Engineer: The target is a bacterial PqqD family protein, possibly a single domain of it. Where is the site?

Analyst: It spans a largely helical surface and the neighbouring strands and loops. The structures and outcomes we discuss are all computed, not measured.

Engineer: The target sequence is MAERTQPNKICRPREDLGIERIEDDLLILDKRNQKVHQLNTTASVIWANIIAGQETDGIVREIVETFDISPEVASQDVTRIVDEFCALGLLENPAEHSNH

The starting antibody Fv, numbered sequentially along each chain, is VH: EVKLHQSGAELVNPGASVKISCKAPGYTFHSRYMEWVKQRPGHGLEWIGEINTRDGDTNYNEKFKDKATFTADTSSNTAYMQLSSLTSDDSAVYYCAKGRFLYWGQGTTVTVSS VL: DIELTQSPSSMYASLGERVTITCKASQDIYSPMNWFQQKPGKSPKTLIYHLGFLMDGVPSRFSGSGSGQDYSLIISSLEFEDMGIYYCLQLFNGPLTFGGGTKLELK

Modelled complex:
Amino acid sequence: MAERTQPNKICRPREDLGIERIEDDLLILDKRNQKVHQLNTTASVIWANIIAGQETDGIVREIVETFDISPEVASQDVTRIVDEFCALGLLENPAEHSNH
Amino acid sequence: EVKLHQSGAELVNPGASVKISCKAPGYTFHSRYMEWVKQRPGHGLEWIGEINTRDGDTNYNEKFKDKATFTADTSSNTAYMQLSSLTSDDSAVYYCAKGRFLYWGQGTTVTVSS
Amino acid sequence: DIELTQSPSSMYASLGERVTITCKASQDIYSPMNWFQQKPGKSPKTLIYHLGFLMDGVPSRFSGSGSGQDYSLIISSLEFEDMGIYYCLQLFNGPLTFGGGTKLELK
């Protein structure tokens, strides 16, 4: 069974989310699930770049350049935090939820 | 505090070239890009482009692709910008910046004599 | 190219006043956007990155806000040392572009 090459793109944020800023942190308001998520500085930067349509490599560059941490550490943090966004249901599934 | 040190002021003839240096501190940064900016008196700021000082990859503003050439020397933590075929429009203060513009050099004034 | 329009181009303000400087982008930029201050004859000094994160040593009277196309730098209570020219810079997409600047002078 041949596997398809998966895109390296990060799924889009859900469009029904509210975004507020409190000091240096973003708050994500998820009315559908009646939850509020407070993002620390790193997660806030990652979230903003996902909204901007950046892919994983672009986000890693941003974290490396902004926070002066190694690309290896930045990649691990980006992967972990994006996985957390997925687990929280904040990102759309790319194929199943597209409705034009 | 991160300080970027740029080479000194230049007075040059039209048609000549000039090479500006920007030295990062002697300790290692994970940040890999150096940005270059032009500021003319009474005019705004213009991004010239950037260089990845580890692998030499460059990204030029189209407006400057025939004017500026970036190089870097990783062993000395120094980036360079060469400006060619100088005209009076090239008279400006030039800045380097690092860390997504969190840190700026002190500026290098280039004056093209007429 | 993404055009940034700063307003006002210059202003006078008194010590203790709240100052608001705006930066409007020609398209959505979401982040990152930096704000920096430049004093006469000096190099730029970045104050705020990514819409509100303060550089170390920058007083808490400085804040940034905005989304989409509309962004603001706010000085909650103006101090004498805050005089200078303020610029916005979009880091969203190339070529990177700067606002035209806002000169802030003591009244």

The first step is VL p.Phe53Asp. How does it fare?

Analyst: It is predicted to bind far worse, with no reliable pose. In CDR-L2, Phe53 rests against target Asp24 and Thr41, so aspartate probably trades nonpolar contact for repulsion from Asp24.

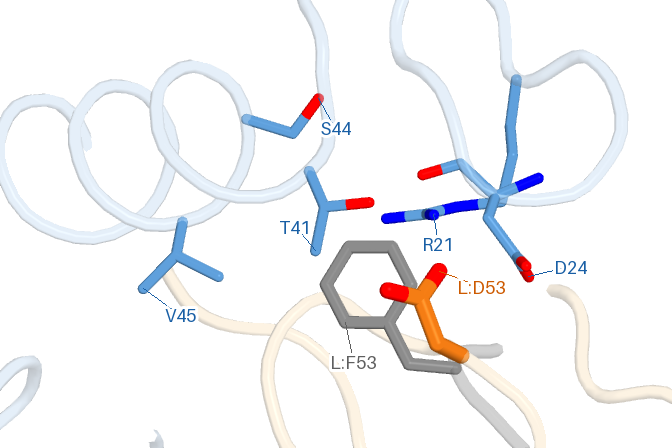
VL p.Phe53Asp overlaid on the earlier pose near target Asp24 and Thr41, with the old side chain gray, the new one orange and target residues blue. The close-ups each come from a single predicted structure, whose polar contacts are dashed; some don't hold up in repeat predictions, and the text doesn't count them.

Engineer: What about VH p.Phe29Tyr/p.Arg100Gln?

Analyst: The pair ranks far lower, and its placement is uncertain. Phe29 in CDR-H1 only grazes target Asp68, whereas Arg100 in CDR-H3 forms a salt bridge with target Glu62. Losing that charge is the likelier cause, though this step cannot separate the changes.

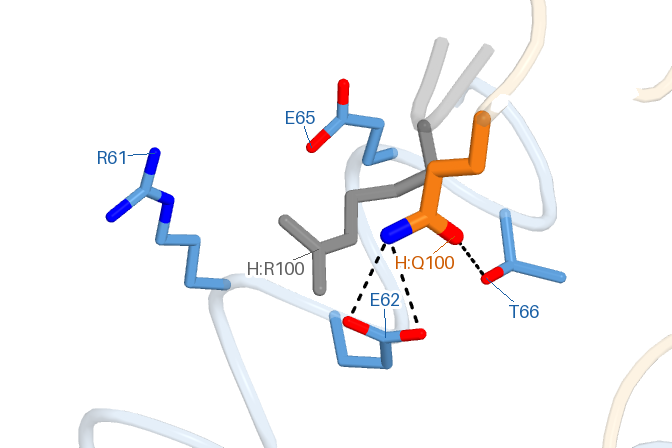
VH p.Arg100Gln with target Arg61, Glu62 and Glu65.

Engineer: And VH p.Gly99Arg with VL p.Phe53Ile?

Analyst: This is predicted to bind better and becomes the incumbent. Gly99 in CDR-H3 hardly reaches target Glu65; arginine hydrogen-bonds to the backbone of Glu65 and Thr66 and lies against Phe67 and Asp68. Ile53 keeps the contact with target Asp24. Positive charge plausibly suits this acidic helix end, but neither change can take sole credit.

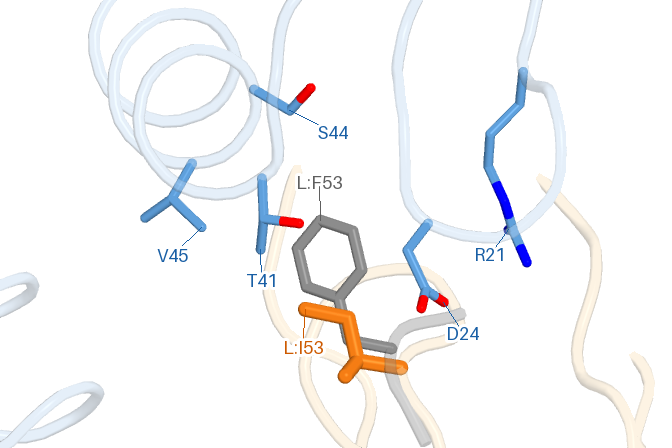
VL p.Phe53Ile with target Asp24 and Thr41.

Engineer: What does VL p.Ser31Tyr do?

Analyst: It is expected to help, and is carried forward. In CDR-L1, serine merely brushes target Ala48. Tyrosine covers Val45 and Ala48 and hydrogen-bonds to Asn49 and Glu62. A ring with a polar tip seems to suit this mixed surface, although some contacts elsewhere lapse.

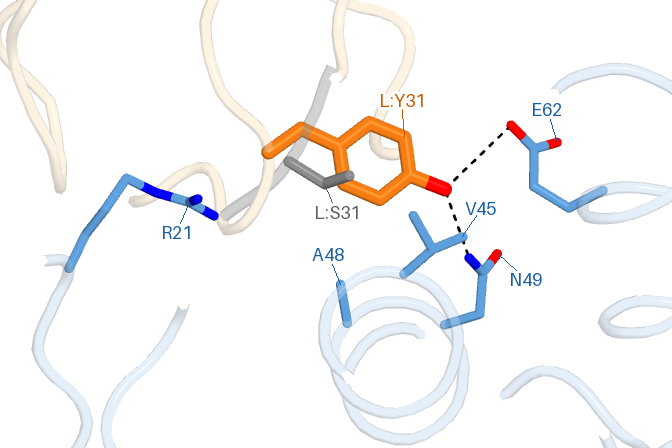
VL p.Ser31Tyr with target Val45, Ala48, Asn49 and Glu62, the old binder overlaid on the new pose.

Engineer: And its neighbour, VL p.Pro32His?

Analyst: That scores above the incumbent and replaces it. Proline sits against target Arg21 and Asp24; in a shifted pose, histidine hydrogen-bonds to Asn49 and Glu62, which proline's side chain cannot do. VH Arg100 also moves clear of the like-charged target Arg61, which may contribute.

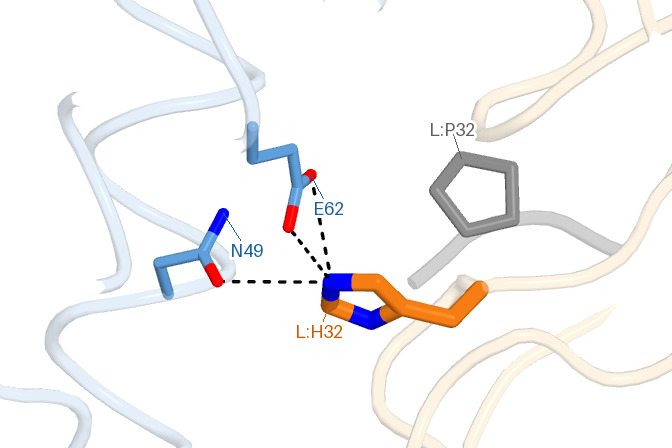
VL p.Pro32His with target Asn49 and Glu62, the old binder overlaid on the new pose.

Engineer: How about VH p.Arg99Gly with VL p.Leu51Lys?

Analyst: Together they are predicted to be strongly deleterious, leaving no dependable pose. Glycine cannot make Arg99's hydrogen bonds. In CDR-L2, Leu51 nestles against target Asp24, Leu26, Ser44 and Val45, and lysine could bury a charge there, near Arg21. Either change might be responsible.

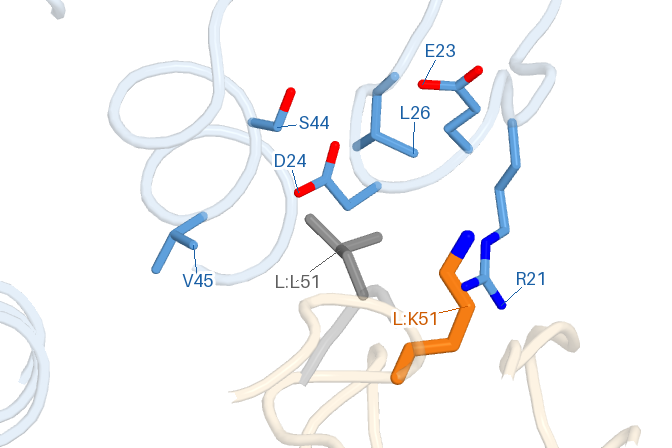
VL p.Leu51Lys overlaid on the earlier pose near target Arg21, Leu26 and Val45.

Engineer: What happens with VL p.Leu51Ala?

Analyst: It ranks higher and is the new incumbent. Alanine gives up leucine's packing and scarcely touches target Arg21, while VL His50 and Leu54 gain backbone hydrogen bonds to Arg21 and Asp24, respectively. A small side chain may let the loop settle better, outweighing losses such as the salt bridge from VH Glu35 to target Arg61.

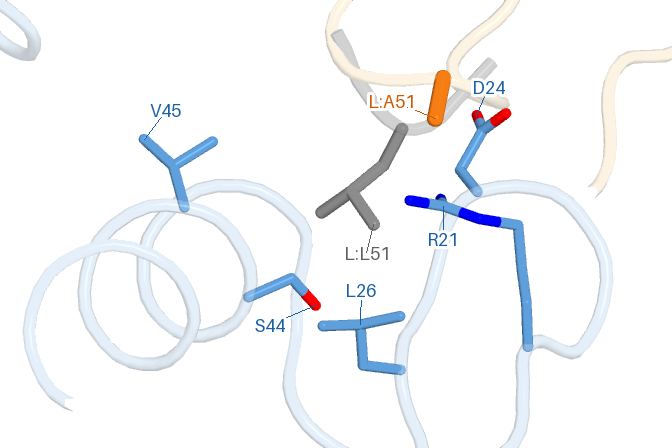
VL p.Leu51Ala with target Arg21, Asp24, Leu26 and Val45.

Engineer: In the same loop, what about VL p.Leu54Tyr?

Analyst: It is predicted to be neutral, so leucine stays. Both residues hydrogen-bond to target Asp24 through their backbone, which probably explains why the side chain matters little.

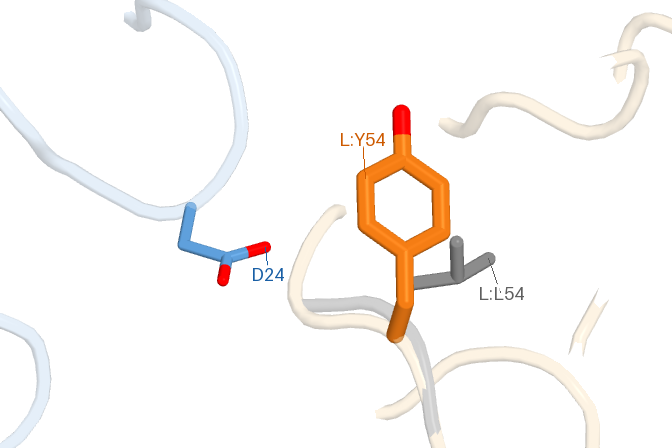
VL p.Leu54Tyr with target Asp24.

Engineer: And VH p.Phe29Tyr on its own?

Analyst: It scores level with the incumbent and is not kept. Phenylalanine now leans on target Asp68, while tyrosine only skims it. That tolerance points to p.Arg100Gln as the problem in the earlier pair, though the background differs.

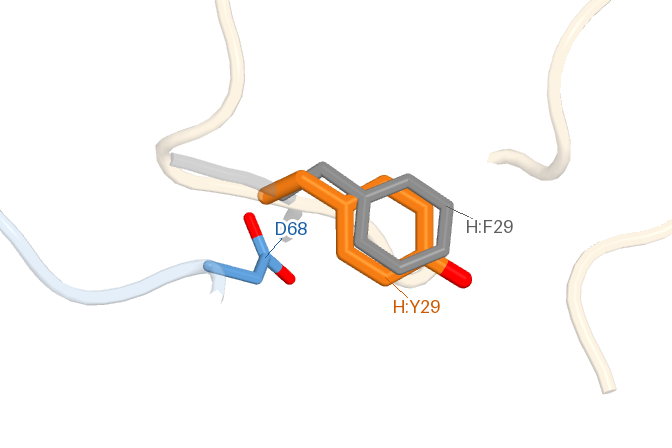
VH p.Phe29Tyr with target Asp68.

Engineer: How does VL p.Tyr31Arg compare?

Analyst: It is predicted to bind worse. Tyrosine by now lies against target Leu26 and Ala48. Arginine loses that packing and brings a positive charge close to target Arg21, and the backbone hydrogen bonds from VL His50 and Leu54 disappear. Repulsion plausibly adds to the cost of losing the ring.

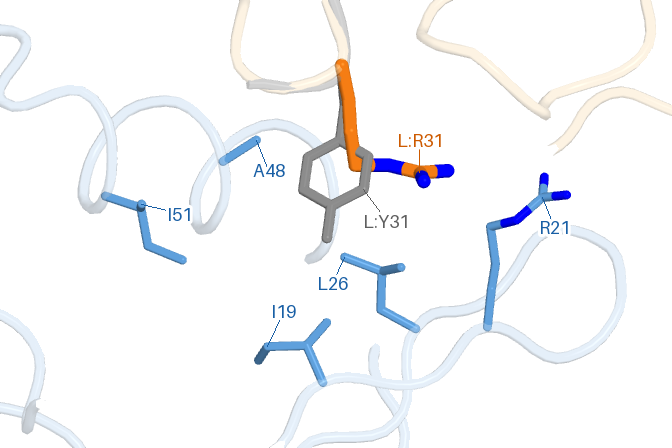
VL p.Tyr31Arg with target Arg21, Leu26 and Ala48.

Engineer: And VL p.Tyr30Arg?

Analyst: It scores below the incumbent. Like tyrosine, arginine contacts target Ile51 and Ala52, and it adds a hydrogen bond to the Ile51 backbone. The contacts don't explain the drop; perhaps a ring suits this nonpolar patch better than a flexible, charged chain.

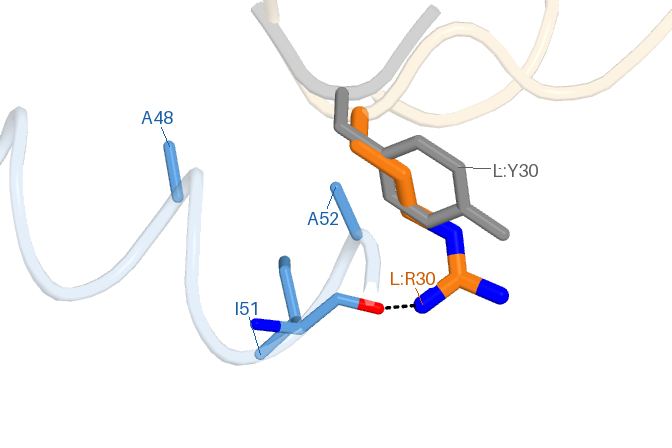
VL p.Tyr30Arg with target Ile51 and Ala52.

Engineer: What does VH p.Arg99Glu do?

Analyst: It is expected to hurt severely. Arginine's hydrogen bonds to the target backbone at Glu65 and Thr66 vanish, and glutamate finds no stable contact. The pose shifts, and VH Glu50 loses its salt bridge to target Arg61. Glutamate cannot donate those bonds, and nearby target Glu65 and Asp68 probably repel it.

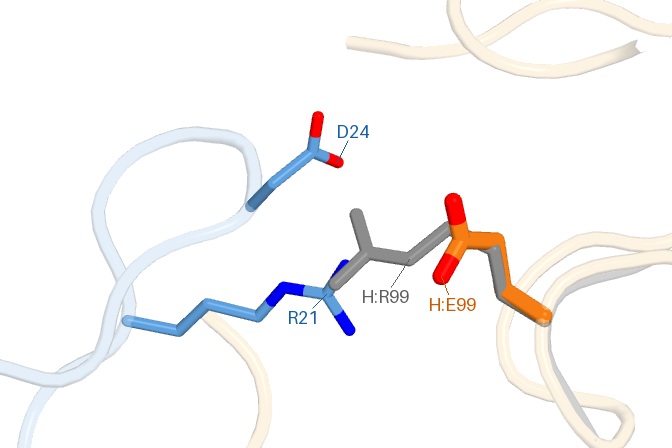
VH p.Arg99Glu, with target Arg21 and Asp24 drawn and the old binder overlaid on the new pose.

Engineer: How about VL p.Tyr30Trp/p.His50Ser?

Analyst: That combination ranks far lower and has no trustworthy pose. In the incumbent, Tyr30 covers target Ile51 and Ala52, while His50 touches Val45 and makes a backbone hydrogen bond to Arg21. Tryptophan may be too bulky, or serine too small; the effects are not separated.

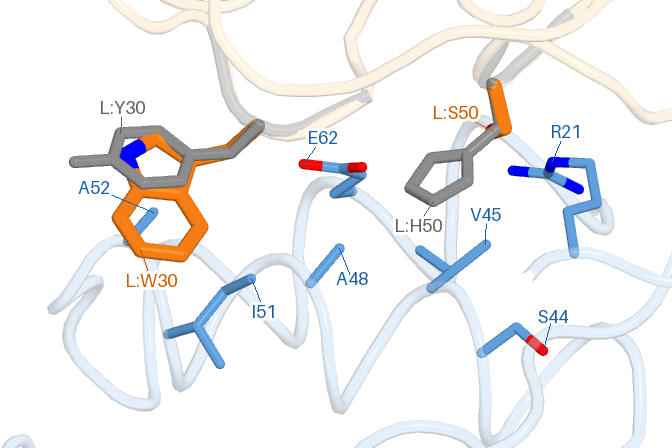
VL p.Tyr30Trp/p.His50Ser overlaid on the earlier pose near target Arg21, Val45, Ile51 and Ala52.

Engineer: And VH p.Tyr33Met with VL p.Leu54Met?

Analyst: The ranking is essentially unchanged, and the incumbent stays. In CDR-H1, Met33 keeps tyrosine's packing and backbone hydrogen bond with target Glu65, but loses Arg61, as does VH Glu50. Met54 keeps the backbone bond to target Asp24. The Arg61 contacts therefore seem dispensable here.

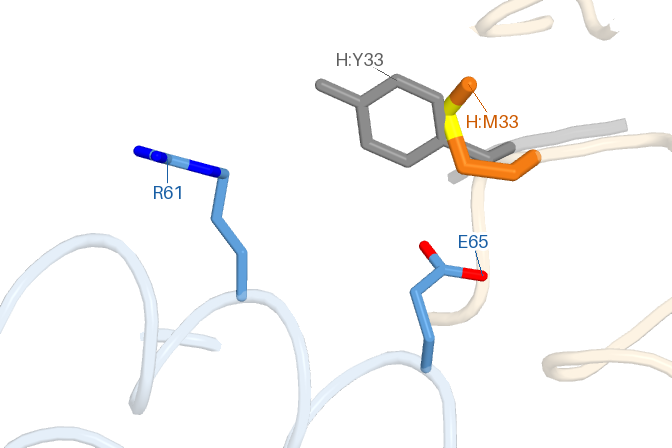
VH p.Tyr33Met with target Arg61 and Glu65.

Engineer: What about VL p.Tyr31Gly?

Analyst: It is predicted to be deleterious. Glycine leaves target Leu26 and Ala48 without tyrosine's cover, and a new hydrogen bond from VL His50 to target Glu62 apparently fails to compensate. With serine and arginine also trailing tyrosine, the ring itself looks valuable.

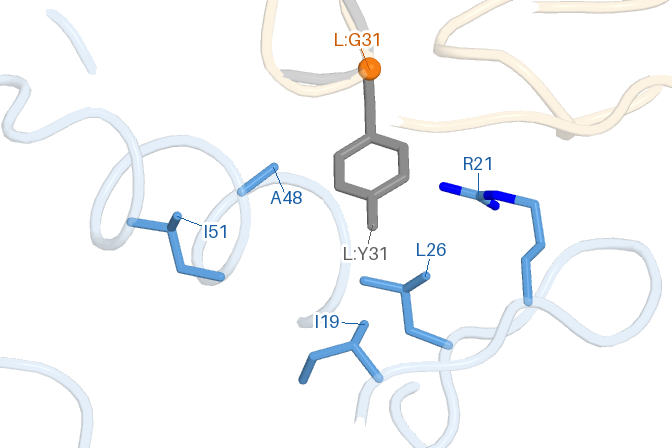
VL p.Tyr31Gly with target Leu26 and Ala48.

Engineer: And VL p.Tyr30Lys/p.Tyr31Glu?

Analyst: These are predicted to bind far worse, with no convincing placement. The tyrosines cover target Leu26, Ala48, Ile51 and Ala52, all nonpolar. Charged replacements probably fit that surface poorly, though their separate costs are unknown.

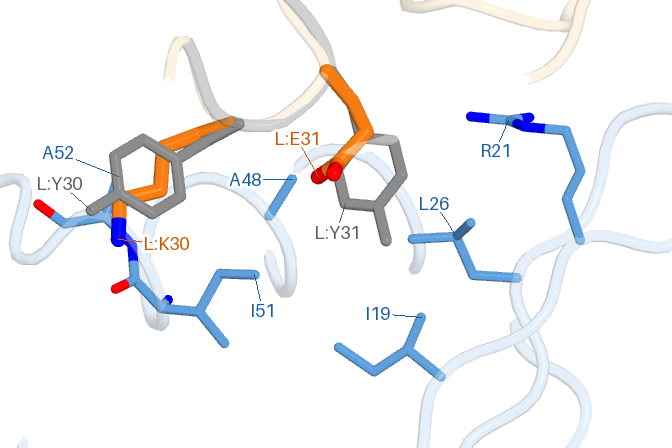
VL p.Tyr30Lys/p.Tyr31Glu overlaid on the earlier pose near target Leu26, Ala48, Ile51 and Ala52.

Engineer: How does VH p.Ser31Asn fare?

Analyst: It ranks alongside the incumbent, so serine remains. This CDR-H1 position swaps a side-chain hydrogen bond to target Glu65 for one to Asp68, keeping its backbone bond to Asp68. That looks like an even exchange.

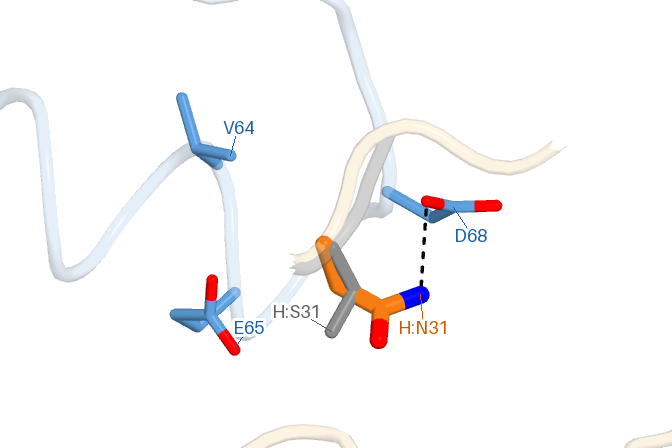
VH p.Ser31Asn with target Glu65 and Asp68.

Engineer: And VL p.Leu54Lys?

Analyst: It is expected neither to help nor to hurt, and is not adopted. The backbone hydrogen bond to target Asp24 persists, and lysine forms no salt bridge with it. An opposite charge nearby evidently need not help.

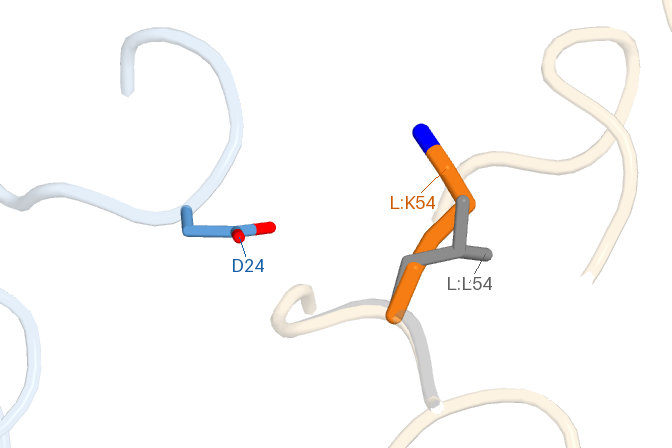
VL p.Leu54Lys with target Asp24.

Engineer: Which design is best overall?

Analyst: The one carrying VH p.Gly99Arg and VL p.Ser31Tyr/p.Pro32His/p.Leu51Ala/p.Phe53Ile. It is predicted to bind far better than the start, with a confidently modelled interface.

Its sequence is VH: EVKLHQSGAELVNPGASVKISCKAPGYTFHSRYMEWVKQRPGHGLEWIGEINTRDGDTNYNEKFKDKATFTADTSSNTAYMQLSSLTSDDSAVYYCAKRRFLYWGQGTTVTVSS VL: DIELTQSPSSMYASLGERVTITCKASQDIYYHMNWFQQKPGKSPKTLIYHAGILMDGVPSRFSGSGSGQDYSLIISSLEFEDMGIYYCLQLFNGPLTFGGGTKLELK

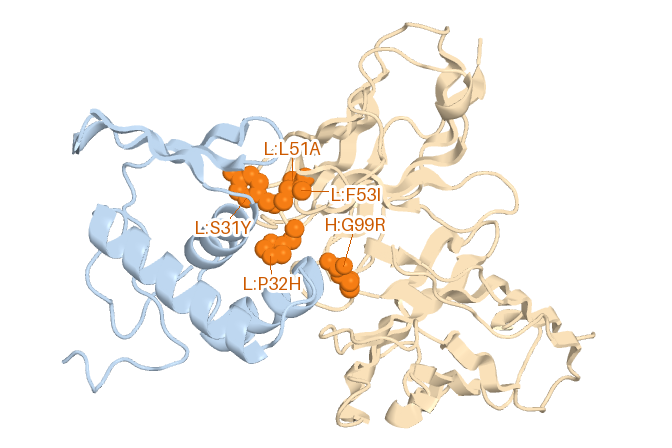
The final complex, with the target pale blue, the binder pale orange and side chains that differ from the start as orange spheres.

Engineer: So what does this target want from a binder?

Analyst: At the acidic stretch from target Glu62 to Asp68, the predictions favor arginine at VH 99 for backbone hydrogen bonds and probably at VH 100 for a salt bridge, with CDR-H1 adding backbone contacts. They favor tyrosines at VL 30 and 31 over the nonpolar patch, histidine at VL 32 to reach target Asn49 and Glu62, and a small residue at VL 51. VL 53 appears to suit a nonpolar side chain, and VL His50 is safest retained. VL 54 and VH 29, 31 and 33 tolerate the substitutions tried. The predictions argue against acidic residues at VH 99 or VL 53, against charge at VL 30 or 31, and against stripping VL 31 of its ring.